The target is an SRPBCC domain-containing protein from Corynebacterium.

Target sequence: MRDFTASFSVPATREEVYEAITKPKTWWDERVEGDAAEQGSEFHYSDDDRYVGFSVKEADDGKRIVWDVEPTDNPKEDHEWDDTSLIFDIEEDESGKTKVNFTHRGMRPHDSGYEEIAKEWRERIAKGLQPLIRRREENSTDS

Starting binder sequence: NLSKGLSKSERDFIESSAEMKELFFFLVSLRKKGFSKDELMDTAKLFFNDEDSKRLVKFVKAWVKAQ

Co-folded model of the target and the binder:
């Protein structure tokens, strides 16, 4: 069992960071559907090849969010995510900066599967989440 | 395209892997949008250790300034 972890700090409030995280349609993928913010709500990520369903297990405004991966009946279900959770811990330091600790918890120790998911998270954090929180929206849509 | 503004050793570092080169140009785009040195460091450290991240950010700033 292997966890992916990533941490970063931003000059934004805990509430601003929390709000951004709970809108994965804006930073992860526009095809995300459902409610990622309210405890007990459900949402899913889906693309042409795979489907991953989530429930919001914890939603502590400005402090923490936990998304559990839920089994589904969808034939495209990506079982590499089975029994895992996505965890965002949000802390405010004394300088007014906010630290985000992201964990994808409970992944299997398969090298290629882990490395591909870890690469996806690094890309989504660097290119989606960080610019969104820093209010430097990506204007280029070069394809 | 790196030859303007960077030494050969700096270019060799950036060209050392596809991942390093891709990140370099991404950080250049962020720098042009006004991202601070510290913001670039936070991004670079997602991919590389502190030493390589510091070098990469230094080279990004130097290259953007030279343009």
């Amino acid at each position: 069992m292997r966890d992916f972890t990533a941490s970063f700090s931003v000059p934004a409030t805990r509430e601003e960071v929390y709000e951004a995280i709970t809108k994965p349609k804006t930073w992860w993928d526009e095809r995300v559907e459902g409610d990622a913010a309210e405890q007990g709500s459900e949402f899913h990520y889906s693309d042409d090849d795979r489907y991953v369903g989530f429930s919001v297990k914890e939603a502590d405004d400005g402090k923490r969010i936990v998304w559990d991966v839920e089994p589904t009946d969808n034939p495209k279900e990506d079982h590499e995510w089975d029994d895992t959770s996505l965890i965002f811990d949000i802390e405010e330091d004394e300088s007014g900066k906010t630290k985000v600790n992201f964990t994808h918890r409970g992944m299997r120790p398969h090298d290629s599967g882990y490395e591909e998911i870890a690469k996806e998270w690094r890309e989504r954090i660097a290119k989606g989440l960080q610019p969104l929180i820093r209010r430097r929206e990506e204007n280029s849509t070069d394809s | 395209n790196l030859s303007k503004g960077l030494s050969k050793s700096e270019r060799d570092f950036i060209e050392s892997s596809a991942e390093m080169k891709e990140l370099f140009f991404f950080l250049v785009s962020l720098r042009k949008k006004g991202f601070s040195k510290d913001e670039l460091m936070d991004t670079a450290k997602l991919f590389f250790n502190d030493e390589d991240s510091k070098r990469l950010v230094k080279f990004v700033k130097a290259w953007v300034k030279a343009q």

Every structure here is computed, and every statement about binding comes from a prediction of the interface, not from a measurement.

Design 1 carries F35→L + E39→F, and its predicted binding trails that of the template, the best binder so far, which at this point is the starting sequence. The mutations remove an aromatic ring from a binder loop and an acid from binder helix 3. Neither sequence settles into a reliable position on the target, so no contact can be blamed.

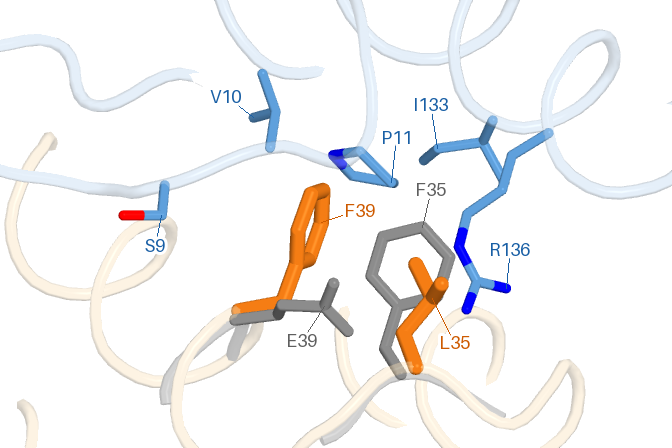
E39→F + F35→L near target S9, P11 and R136, with the old binder laid onto the new pose, old side chains in gray, new ones in orange and target residues in blue. Each close-up shows one of several predicted models, with close polar atoms joined by dashes; some don't hold up in repeat predictions, and the text doesn't count them.

Design 2, K33→R + D42→E + F47→Q, is predicted to bind worse than the template. Two mutations keep their charges, in binder helices 2 and 3, while the third replaces a hydrophobic ring in helix 3 with a polar amide. The placement stays uncertain, and the three effects cannot be separated.

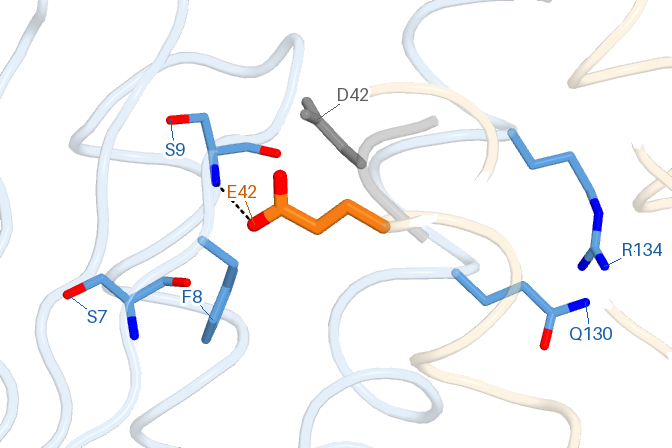
D42→E with target S7, F8, S9, Q130 and R134.

Against the template, design 3, E39→R + L46→Y, loses on predicted affinity. Binder helix 3 undergoes a charge reversal and gains a bulky aromatic group, but no dependable interface emerges to explain the result.

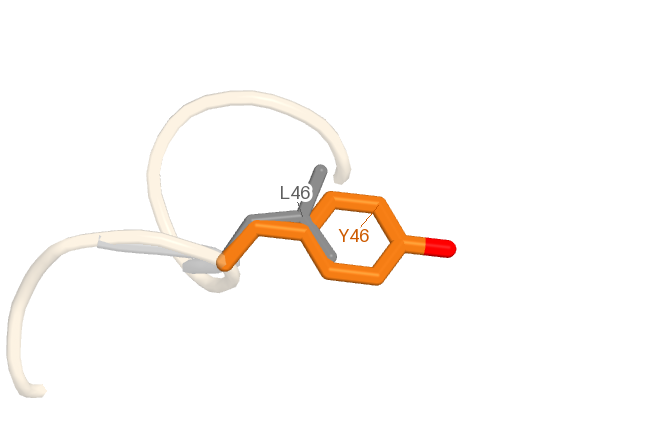
L46→Y, with the old binder laid onto the new pose and no target residue close enough to draw.

The outcome of E22→W + D42→T, design 4, is a predicted loss of binding. The binder gives up two acids, one in helix 2 for a large indole and one in helix 3 for a short, branched alcohol. How it meets the target remains unresolved.

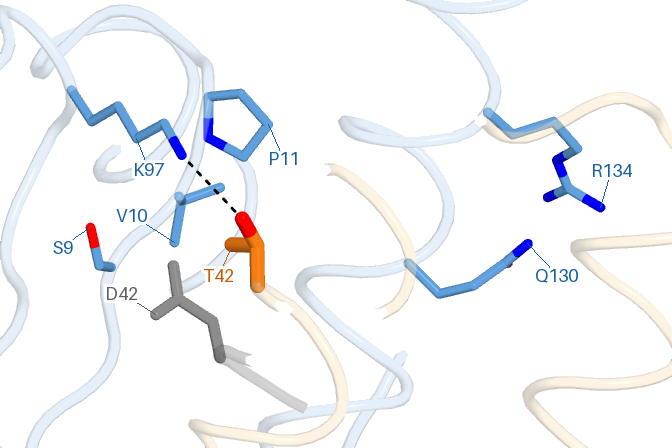
D42→T with target S9, P11, K97, Q130 and R134.

With E39→I + D42→E, the computed binding of design 5 falls below that of the template. Helix 3 of the binder has one acid made hydrophobic and another lengthened, again without a trustworthy docking position.

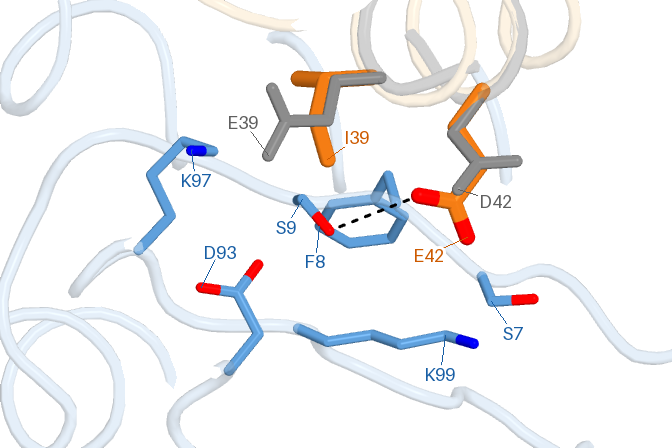
E39→I + D42→E near target S7, F8, S9 and K97, with the old binder laid onto the new pose.

For design 6, L46→P, the prediction is weaker binding. Proline lacks the backbone NH that a helix uses for hydrogen bonding, so it may distort binder helix 3. There are no reliable contacts against which to check this inference.

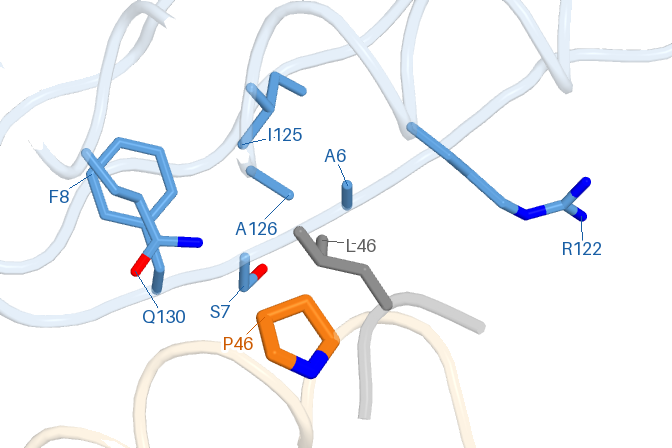
L46→P with target F8, R122, I125, A126 and Q130.

Design 7, E22→Y + F35→W + L46→V, loses to the template on modelled affinity. The binder gains an aromatic ring in helix 2, a larger ring in the loop and a smaller side chain in helix 3. Its orientation is still in doubt, so the cause is unknown and the starting sequence remains the template.

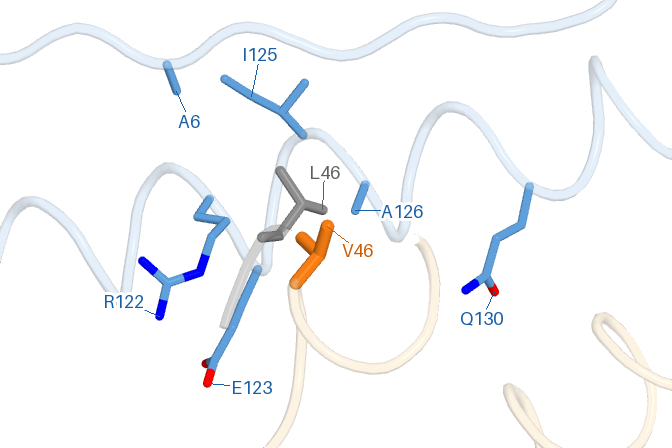
L46→V with target A6, R122, I125, A126 and Q130.

Design 8 makes the single mutation D42→E, and the outcome is a large predicted gain in binding. A well-defined complex now appears. In binder helix 3, E42 lies against the target's strand residue S9 and hydrogen-bonds to its backbone, while the backbone of E42 bonds to Q130 in a target helix.

Glutamate is one methylene longer than aspartate, and that reach plausibly lets one residue link the strand and the helix. The same mutation is present in designs 2 and 5, which suggests that its companions there cancel the benefit. Design 8 becomes the template.

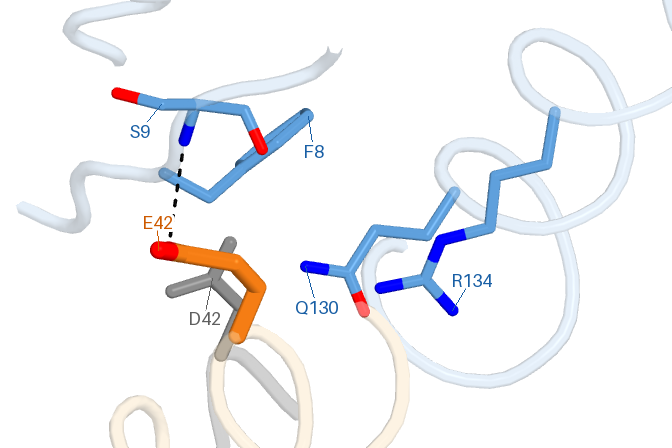
D42→E with target F8, S9, Q130 and R134.

The predicted binding of design 9, F26→H + F35→W, surpasses that of the template. In binder helix 2, F26 rests against target A126 and K127. H26 keeps the K127 contact and uses its polar ring to hydrogen-bond to the backbone of A126. In the binder loop, F35 reaches only target R134, whereas the broader W35 covers Q130, P131 and R134. The binder's unchanged E39 also gains a salt bridge to target R134.

An indole is well suited to lying over a proline ring and the aliphatic part of an arginine. Either mutation could supply the gain, however, and W35 is not enough to rescue design 7. Both are carried into the new template.

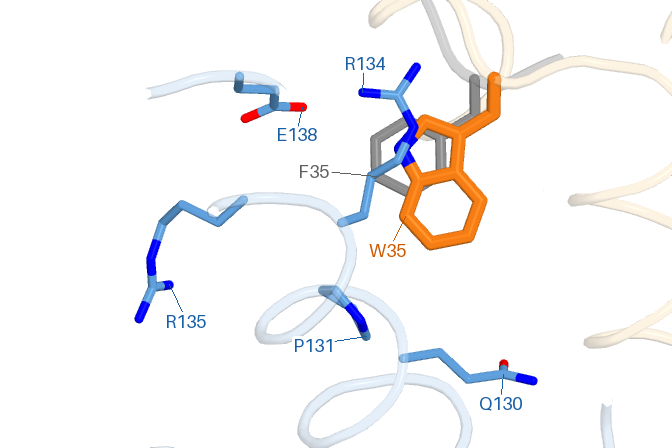
F35→W with target Q130, P131, R134, R135 and E138.

For design 10, E22→D + E39→D, the prediction is no real difference. Like the glutamate it replaces, binder D22 forms a salt bridge with target K127 while sitting near the like-charged E123. Binder D39 keeps the salt bridge to target R134, but its packing shifts from that arginine to the target's loop residue P11. With both ion pairs intact, charge appears to matter more than length at these positions. The template stays as it is.

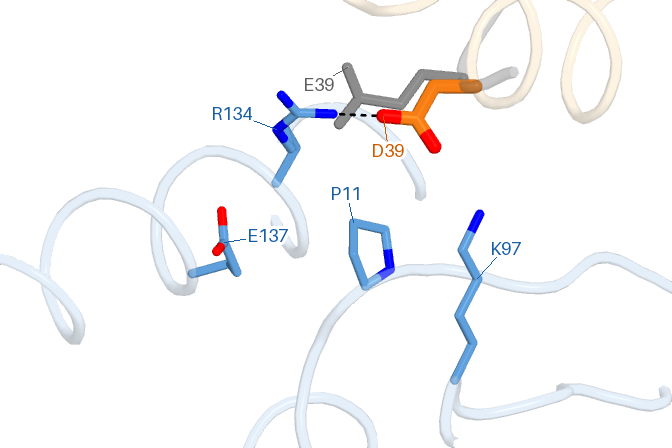
E39→D with target P11, K97, R134 and E137.

Against the template, design 11, E42→S, loses heavily on predicted affinity. Binder S42 touches target F8, but the packing against S9 and the hydrogen bonds to S9 and Q130 are gone. Serine is probably too short to hold the strand and helix as glutamate does.

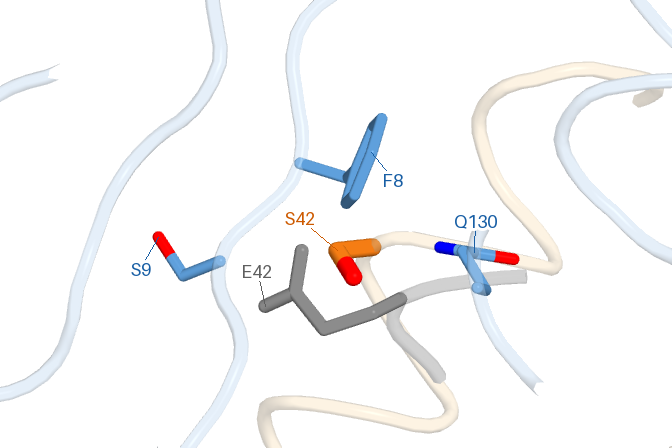
E42→S with target F8, S9 and Q130.

The outcome of E39→D + E42→S, design 12, is a large predicted loss of binding. Binder D39 no longer packs against target R134, but forms salt bridges with both it and K97. S42 does hydrogen-bond to the target's S9 backbone this time, though it lacks the packing on S9 and the backbone bond to Q130. Evidently the bond to S9, even with an extra ion pair nearby, cannot replace everything E42 provides.

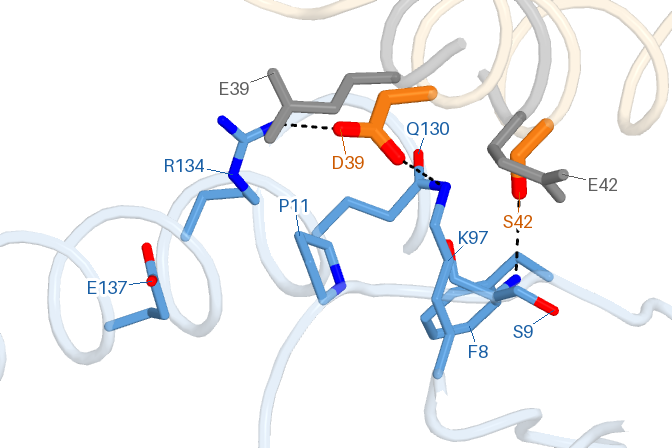
E42→S + E39→D with target F8, S9, P11, K97, Q130 and R134.

With F47→Y, the modelled binding of design 13 falls far behind that of the template. In binder helix 3, F47 packs against R122, E123 and A126 of the target helix. Y47 still touches R122 and A126, but exchanges packing on E123 for a hydrogen bond, and the neighbouring binder residue L46 loses its backbone hydrogen bond to target R122.

The added hydroxyl may push the ring out of a close fit and shift this end of the helix. A new hydrogen bond can cost more than it brings if it disturbs the packing around it.

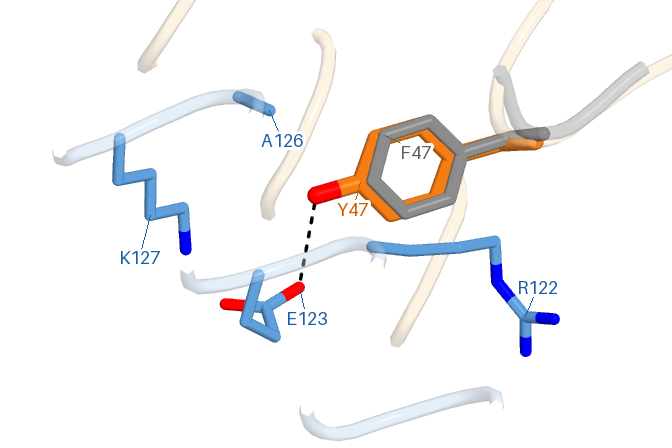
F47→Y with target R122, E123, A126 and K127.

Design 14, E22→D + L30→Y + E39→D, is predicted to bind better than the template. In binder helix 2, L30 makes no lasting contact, whereas Y30 reaches target P131 and hydrogen-bonds to the backbone of A126, a bond that binder H26 gives up. Binder D22 still pairs with target K127 near E123. Binder D39 moves its packing from target R134 to P11 and forms salt bridges with K97 and R134. One possible cost is that binder E19 now approaches the like-charged target E123.

Design 10 has the same two aspartates and shows no predicted gain, so the improvement points to Y30, at least in their company. Here tyrosine probably helps because both its ring and its hydroxyl find partners at a position that was previously idle. All three mutations enter the template.

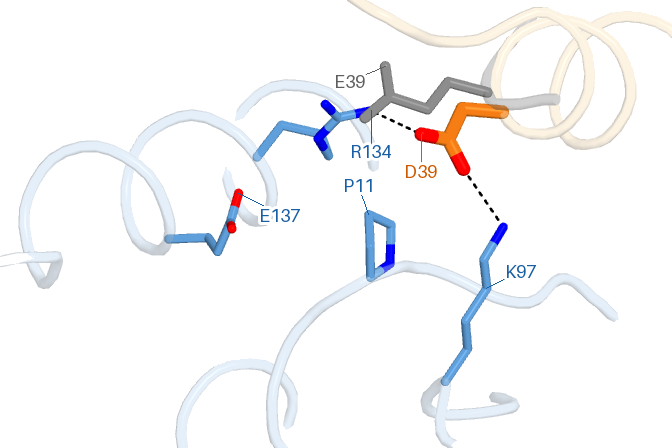
E39→D with target P11, K97, R134 and E137.

Against this template, design 15, H26→F + D39→Y + F47→V, loses by a wide margin on computed affinity. The binder no longer has a reliable position on the target. In the template, its H26 lies against target K127, D39 pairs with K97 and R134, and F47 covers R122, E123 and A126. Design 8 docks well with F26, so the lost charge at 39 and the lost ring at 47 are the likelier causes, though neither is isolated.

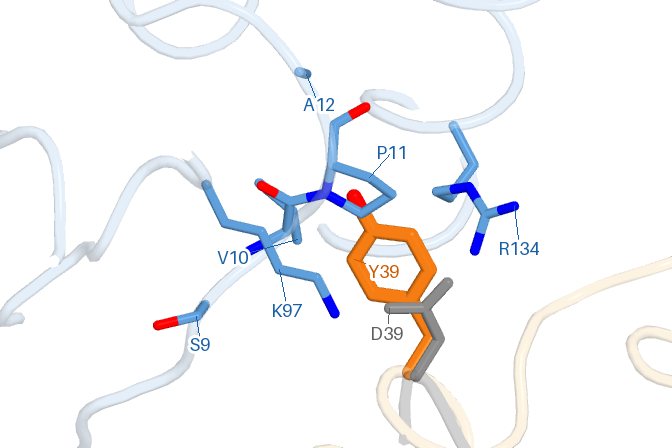
D39→Y near target P11, K97 and R134, with the variant laid onto the earlier design's pose.

The outcome of D39→E + E42→R, design 16, is a large predicted loss of binding, and the docking again becomes uncertain. Glutamate at binder position 39 is tolerated in designs 8 and 9, so suspicion falls on R42. It replaces the acid that fits against target F8 and S9 with a longer, positive side chain, which may be too bulky or be repelled by the target's K97 and R134.

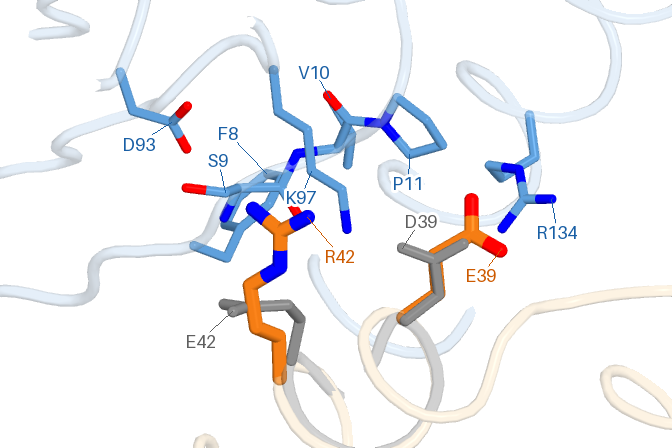
E42→R + D39→E near target F8, S9, K97 and R134, with the variant laid onto the earlier design's pose.

For design 17, K33→L + D38→Q + D39→H, predicted binding drops far below that of the template, and no dependable complex remains. Binder K33 and D38 only graze target E138 and K97, respectively, while D39 holds salt bridges to K97 and R134. Removing that carboxylate is the most plausible cause, although the other two mutations may contribute.

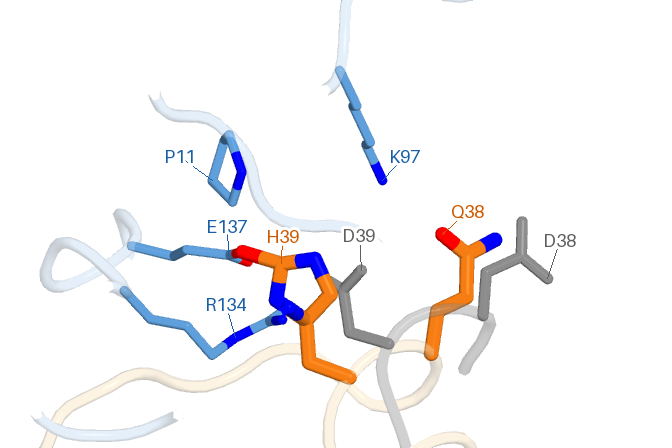
D39→H + D38→Q with target P11, K97, R134 and E137.

The best binder overall is design 14, which carries E22→D + F26→H + L30→Y + F35→W + E39→D + D42→E. It has a confidently modelled interface and is predicted to bind far better than the starting sequence.

Its sequence is: NLSKGLSKSERDFIESSAEMKDLFFHLVSYRKKGWSKDDLMETAKLFFNDEDSKRLVKFVKAWVKAQ

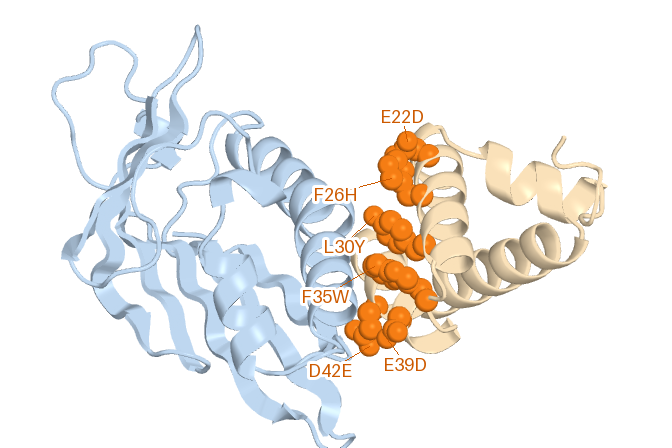
The whole complex, with the target in pale blue, the binder in pale orange and the side chains that differ from the start as orange spheres.

The predictions favor a binder that covers the target's helical surface from R122 to R134 and also holds the strand at F8 and S9. The clearest requirements lie in binder helix 3. Position 42 favors glutamate, which links target S9 and Q130, and position 47 favors phenylalanine against R122, E123 and A126. Between them, binder T43 touches target A126 and hydrogen-bonds to Q130, while binder L46 provides hydrophobic packing on I125 and A126.

Around this core, the models favor tyrosine at binder position 30, reaching target A126 and P131. They accommodate tryptophan at 35 over Q130, P131 and R134, and histidine at 26 against K127, although these two are supported only as a pair. Binder positions 22 and 39 suit acids of either length, facing target K127 and the K97 and R134 pair, respectively.

The predictions argue against shortening binder residue 42, adding a hydroxyl to F47 or putting proline at 46. Less directly, because the mutations come in combinations, they also disfavor a positive charge at 42, a non-aromatic residue at 47 and any loss of the acid at 39.